# Tuning a minibinder against LRRN1

The binder covers an exposed strand and neighbouring loops on the fibronectin type-III domain of human leucine-rich repeat neuronal protein 1 (LRRN1). It is a mostly helical, 73-residue minibinder that pairs a short strand with the target's.

Target sequence: QVLKIYVKQTESHSILVSWKVNSNVMTSNLKWSSATMKIDNPHITYTARVPVDVHEYNLTHLQPSTDYEVCLTVSNIHQQTQKSCVNVTTKNA

Starting binder: GSGEEGSVEVEIDELEKLKTLDEFVEFMRKKMSSRRFRKFKEFLEKNPEIARQWEESPFSVLFRFFKELERQQ

All structures and binding effects here come from computation, not experiment. Each variant is built on and compared with the parent sequence, the best design so far. Residues are the binder's unless marked as the target's.

## L15N/E16D

Q: In helix 1, Leu15 grazes target Tyr46 and Glu16 hydrogen-bonds to target His61. Does L15N/E16D reduce affinity?

A: Yes, predicted affinity drops sharply. No reliable binding position emerges, so contacts cannot explain why.

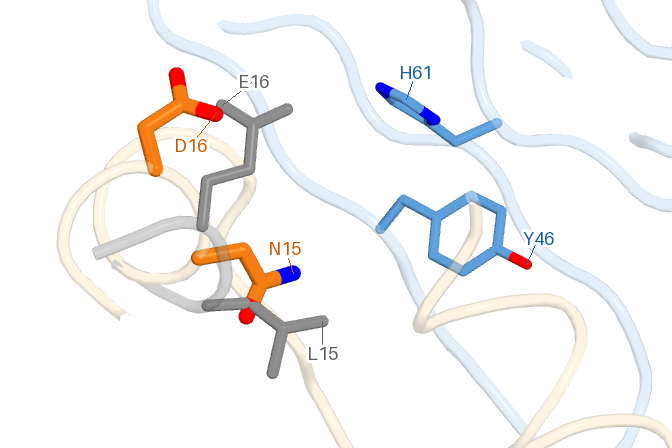
L15N/E16D near target Tyr46 and His61, with old side chains gray, new ones orange and target residues blue. The close-ups each come from a single predicted structure, whose polar contacts are dashed; the text follows the consensus of the predictions, so the two can differ.

## L62Y/E70Y

Q: In helix 5, Leu62 rests on target Ile44 and Tyr46, while Glu70 skims target Asp40 and Asn41. How does L62Y/E70Y compare with the parent sequence?

A: It probably underperforms by far, and its placement is uncertain. The rings may be too bulky.

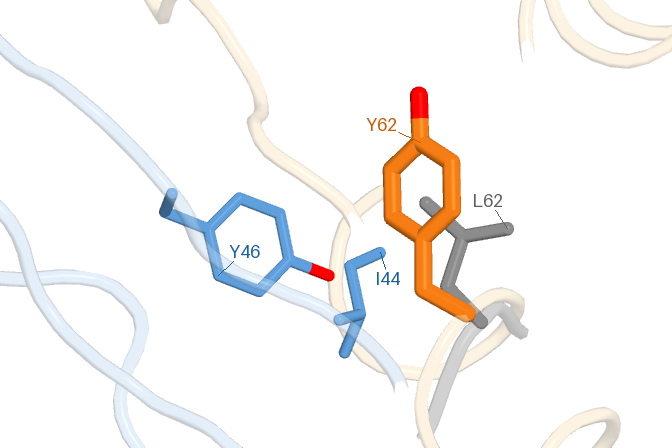
L62Y overlaid on the earlier pose, beside target Ile44 and Tyr46.

## I12V/L15V

Q: Ile12, opening helix 1, lies against target Tyr46 and Thr47, and Leu15 grazes that tyrosine. What happens to affinity with I12V/L15V?

A: Predicted affinity falls. Val12 keeps a backbone bond to target Thr47 but packs against target Ala48 instead, and Val15 makes no lasting contact. Shorter side chains may cover the tyrosine less well.

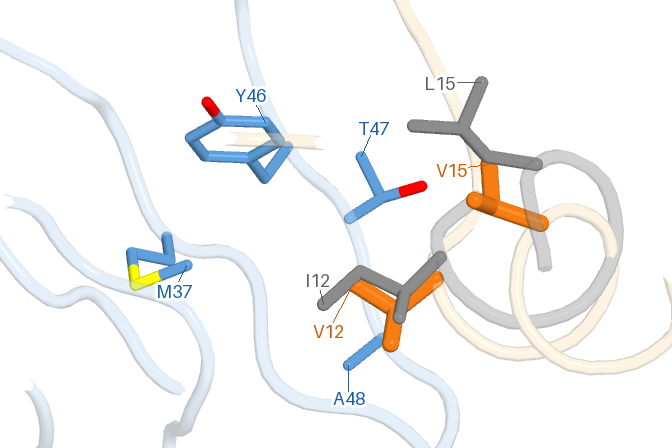
I12V/L15V with target Tyr46, Thr47 and Ala48.

## E9T/P58A

Q: Strand residue Glu9 brushes target Thr45 and Thr47, while Pro58 in helix 5 has no stable partner. Does E9T/P58A sacrifice binding strength?

A: No, predicted strength improves, and this becomes the parent sequence. Thr9 still touches only lightly, but Ala58 meets target His61 and bonds to it through the backbone. The binder shifts: Asp13 and Glu14 gain salt bridges to target Arg49 and Ile12 reaches target Leu59, while Val8 and Leu62 lose packing. Threonine suits strands, and alanine has the backbone NH that proline lacks, so either mutation could help.

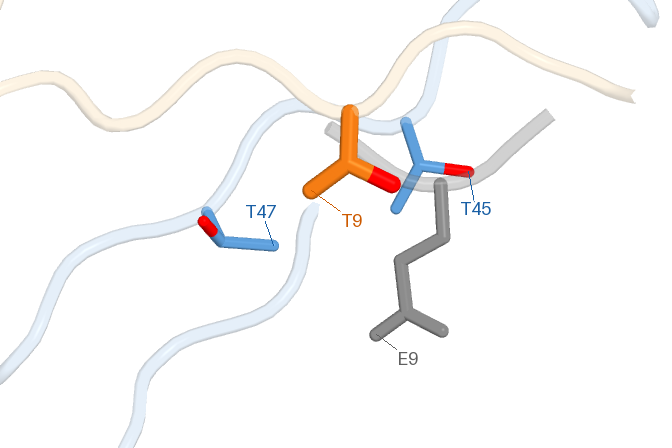
E9T beside target Thr45 and Thr47.

## V8S/D13W

Q: Val8 pairs its backbone with target His43 and Thr45, and Asp13 in helix 1 forms a salt bridge with target Arg49. Does V8S/D13W leave binding unchanged?

A: No, modelled binding goes far down. Ser8 keeps the pairing, but Trp13 finds no steady partner and Glu14 also loses its bridge. Lost charge attraction plausibly contributes.

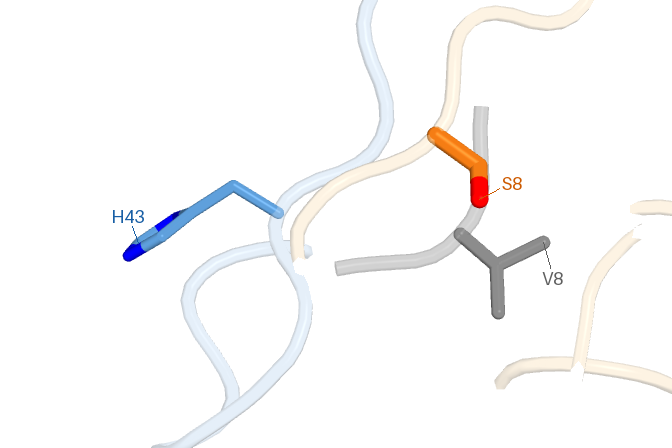
V8S near target His43, with the old binder overlaid on the new pose.

## V10Q/D13S

Q: Val10 pairs with target Thr45 and Thr47 and leans on target Tyr46, while Asp13 bridges to target Arg49. Does V10Q/D13S reduce affinity?

A: Yes, predicted affinity decreases greatly. Gln10 keeps valine's contacts, but both bridges to the arginine disappear, suggesting that strand pairing alone is not enough.

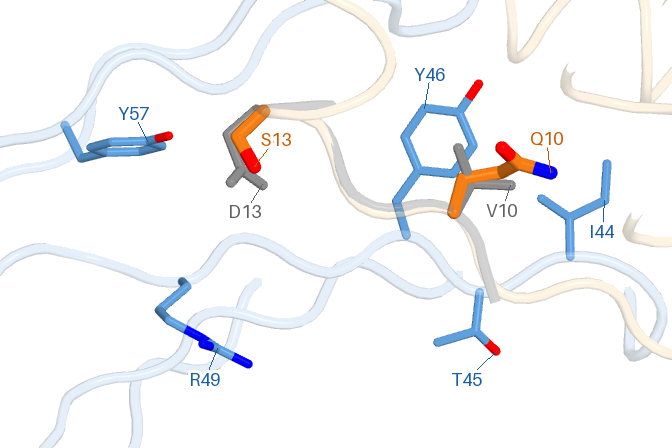
V10Q/D13S with target Thr45, Tyr46 and Arg49.

## V10I/E14D

Q: Val10 leans on target Tyr46, and Glu14 in helix 1 bridges to target Arg49. How does V10I/E14D compare with the parent sequence?

A: It probably does far worse. Ile10 holds the same contacts, but neither Asp13 nor Asp14 bridges to the arginine. Reach may matter as well as charge.

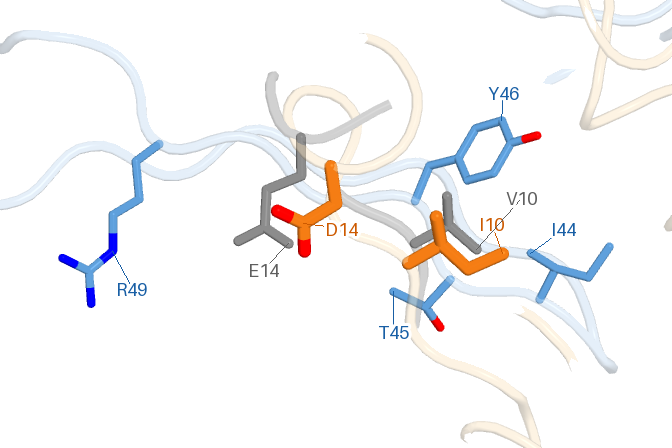
V10I/E14D with target Tyr46 and Arg49.

## R36P/A58M

Q: Arg36 in helix 3 skims target His43, and Ala58 sits against target His61. What happens to affinity with R36P/A58M?

A: Computed affinity falls. The binder shifts, neither new residue holds a contact, and Glu14 loses its bridge. Methionine may be too large, or proline may disturb its helix.

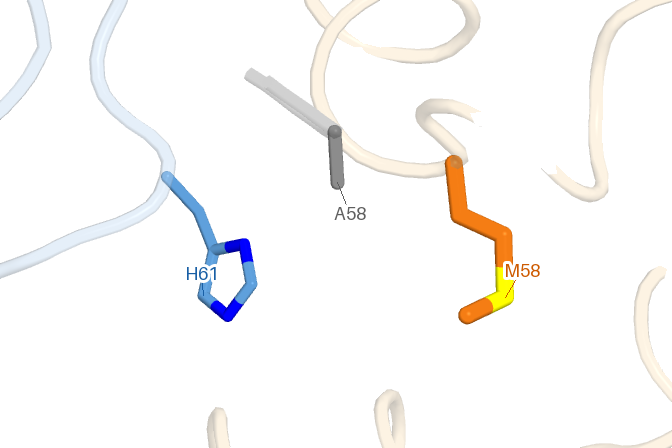
A58M beside target His61.

## V8I/A58S

Q: Val8 pairs with target His43 and Thr45, and Ala58 bonds to target His61. Does V8I/A58S sacrifice binding strength?

A: Yes, predicted strength is lost. Ile8 adds packing against target Ile44, but Ser58 disengages and both bridges to target Arg49 go. The contact at 58 may favor a small nonpolar group.

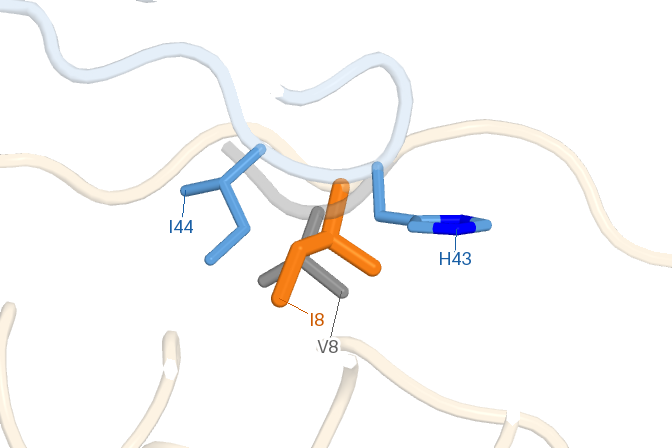
V8I with target His43 and Ile44.

## E11D/E55K

Q: Strand residue Glu11 grazes target Thr47, and Glu55 in helix 4 grazes target His61. Does E11D/E55K leave binding unchanged?

A: No, predicted binding drops steeply. Asp11 touches only lightly. Backbone bonds to target His61 rearrange, with Lys55 gaining one as Trp54 and Ser57 lose theirs. Aspartate's poor fit in strands may contribute.

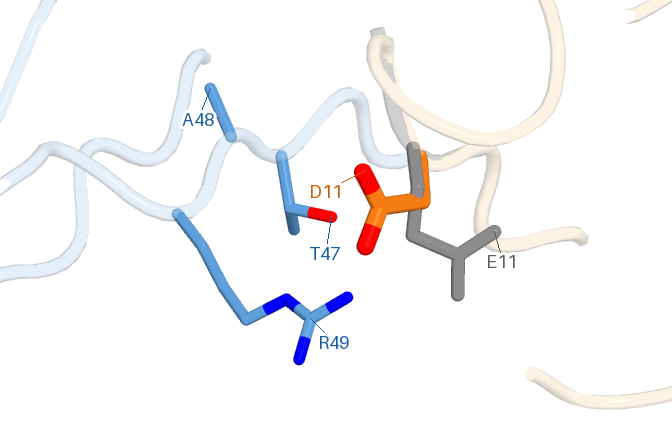
E11D near target Thr47, Ala48 and Arg49.

## E11D/D13E

Q: Glu11 grazes target Thr47, and Asp13 bridges to target Arg49. Does E11D/D13E reduce affinity?

A: Yes, modelled affinity decreases. Asp11 now bridges to the arginine and Glu13 bonds to its backbone, but the bridges from 13 and 14 are gone. The new arrangement apparently does not compensate.

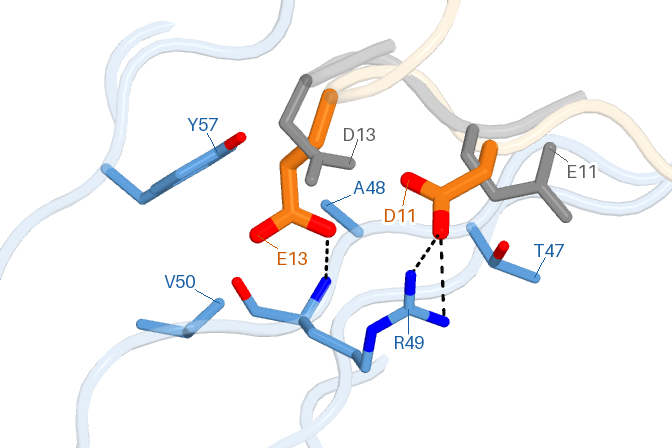
E11D/D13E with target Thr47, Ala48 and Arg49.

## E11I/E70F

Q: Glu11 brushes target Thr47, and Glu70 hydrogen-bonds to target His43. How does E11I/E70F fare against the parent sequence?

A: It probably falls far short. Ile11 stays marginal, while Phe70 trades the bond for packing against target Asn41, Pro42 and His43. Ile12, Asp13 and Leu15 all lose contacts, which may outweigh that gain.

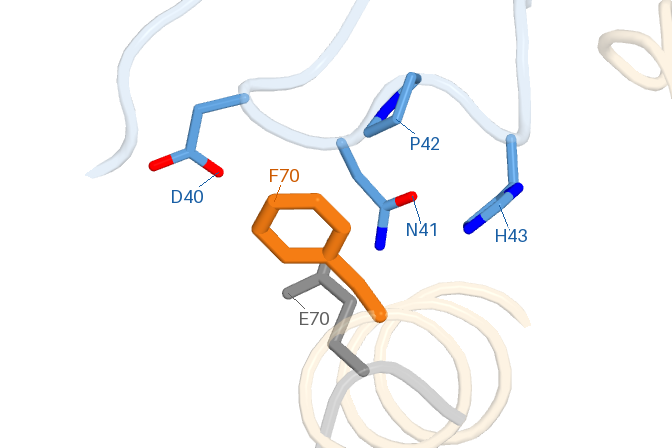
E70F near target Asn41, Pro42 and His43, with the old binder overlaid on the new pose.

## S7T/L15S

Q: Loop residue Ser7 touches target His43, and Leu15 now rests on target Tyr46 and His61. What happens to affinity with S7T/L15S?

A: Predicted affinity plunges, and no trustworthy complex forms. Losing leucine's nonpolar cover is one possible cause.

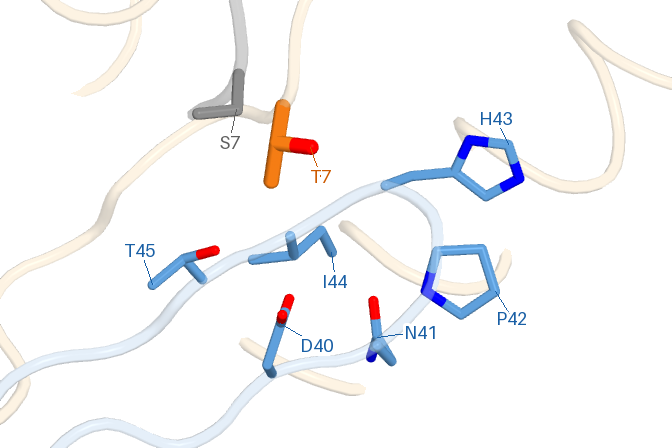
S7T beside the target stretch from Asp40 to Thr45.

## V8W/V10Y

Q: Val8 and Val10 pair with target His43, Thr45 and Thr47. Does V8W/V10Y sacrifice binding strength?

A: Yes, much predicted strength is lost, and the binder cannot be placed reliably. Large rings may keep the strands apart.

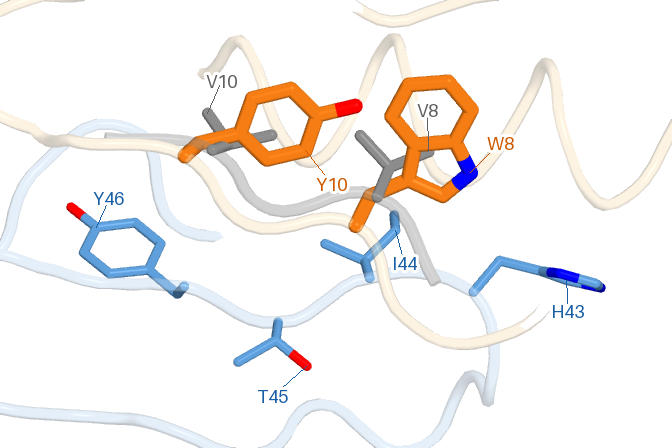
V8W/V10Y with target His43 through Tyr46.

## T9N/I12F

Q: Thr9 brushes target Thr45 and Thr47, while Ile12 nestles among target Tyr46, Ala48 and Leu59. Does T9N/I12F leave binding unchanged?

A: No, computed binding goes down. Asn9 stays peripheral, and Phe12 reaches further, including target Met37, Thr60 and Leu62. These contacts do not explain the decline.

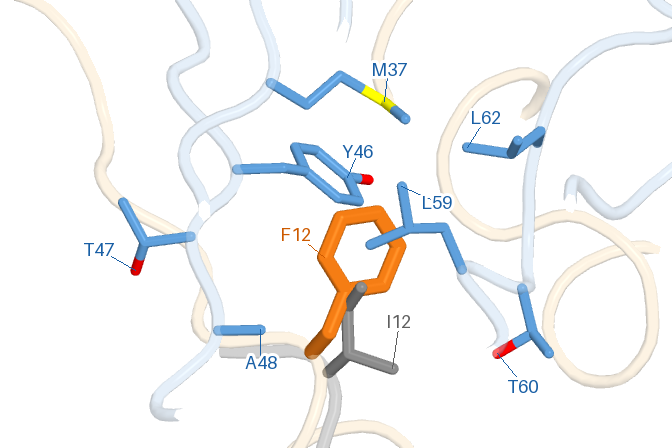
I12F among target Met37, Tyr46, Ala48 and Leu59.

## S7L/S57L

Q: Ser7 touches target His43, and Ser57, in another loop, bonds to the backbone of target His61 and Leu62. Does S7L/S57L reduce affinity?

A: Yes, predicted affinity decreases sharply. Leu7 adds packing, but Leu57 keeps only a contact with target His13. Leucine has no hydroxyl, which probably costs those bonds.

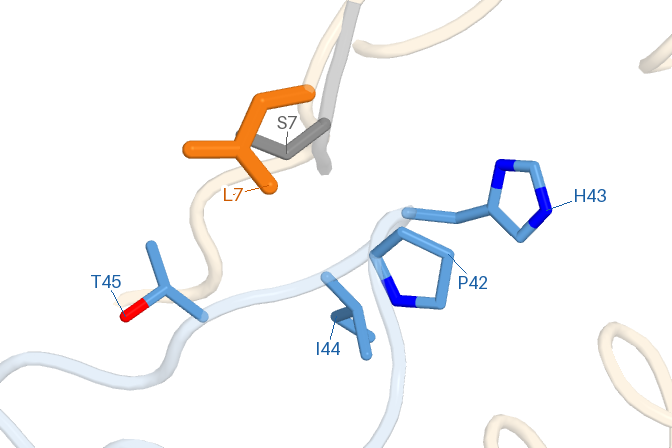
S7L with target His43, Ile44 and Thr45.

## E55K/F59N

Q: Glu55 grazes target His61, and Phe59 in helix 5 covers target Ile39, Ile44, Tyr46 and Leu62. How does E55K/F59N compare with the parent sequence?

A: It probably matches it, and is not carried forward. Asn59 hydrogen-bonds to target Tyr46 and His61, and Lys55 makes a backbone bond to that histidine. Polar bonds may offset the lost ring.

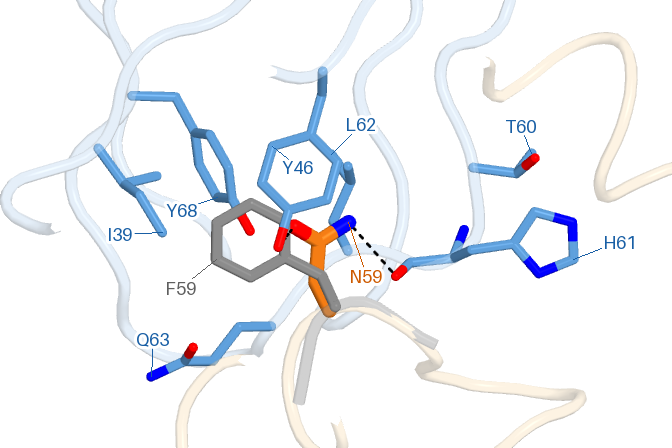
F59N among target Tyr46, His61, Leu62 and Gln63.

## E16Q/F63N

Q: Glu16 hydrogen-bonds to target Thr60, and Phe63 in helix 5 lies against target Asn41 and Gln63. What happens to affinity with E16Q/F63N?

A: Predicted affinity rises greatly, making this the parent sequence. Gln16 bonds to target Tyr57, Thr60 and the Asn58 backbone, while Asn63 bonds to target Asn41, Tyr46 and Gln63. Amides both donate and accept hydrogen bonds, which likely suits these polar patches, though neither mutation is tested alone.

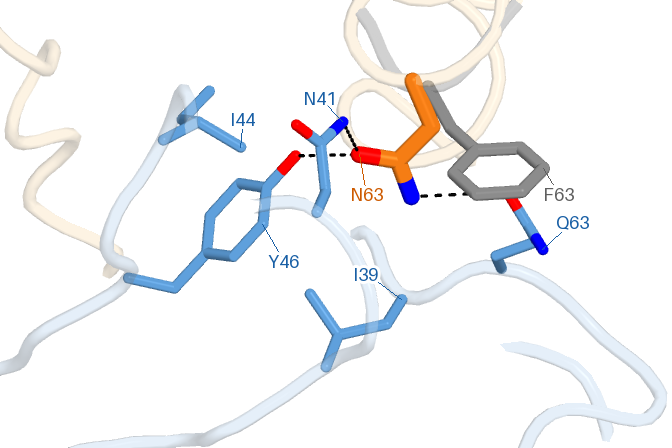
F63N with target Asn41, Tyr46 and Gln63.

## V10H/L62V

Q: Val10 leans on target Tyr46, and Leu62 skims target Ile44 and Tyr46. Does V10H/L62V sacrifice binding strength?

A: Yes, predicted strength suffers heavily. His10 keeps the strand pairing and Val62 still skims target Ile44, but Asn63 loses its bond to target Tyr46. The fit around that tyrosine may be disturbed.

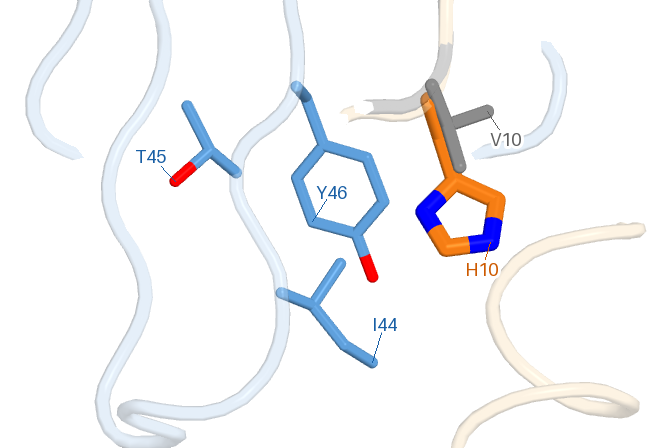
V10H beside target Ile44, Thr45 and Tyr46.

## What this target wants

The best design carries E9T/E16Q/P58A/F63N and is predicted to bind far better than the start.

Final binder: GSGEEGSVTVEIDELQKLKTLDEFVEFMRKKMSSRRFRKFKEFLEKNPEIARQWEESAFSVLNRFFKELERQQ

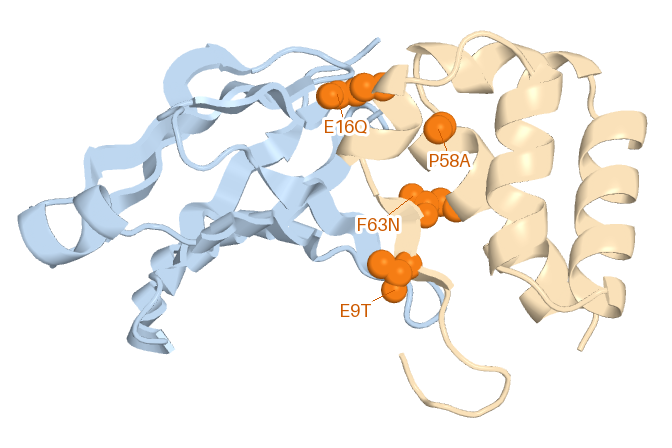
The final complex, with the target pale blue, the binder pale orange and mutated side chains as orange spheres.

The predictions favor backbone pairing from Val8, Val10 and Ile12 to target His43, Thr45 and Thr47, with compact, branched nonpolar side chains. They also favor Asp13 and Glu14 facing target Arg49, and amides at 16 and 63 for the polar patches.

Around target His61, the preferred set is Leu15, a hydrogen-bonding Ser57 and a small Ala58. Phe59 covers target Tyr46, though asparagine appears tolerated there alongside E55K, and Phe66 covers target His43 and Ile44.

The predictions disfavor variants that put rings on the strand, disrupt the salt bridges, shrink Leu15 or enlarge 57 or 58. Because the mutations come in pairs, these preferences for individual positions remain inferences.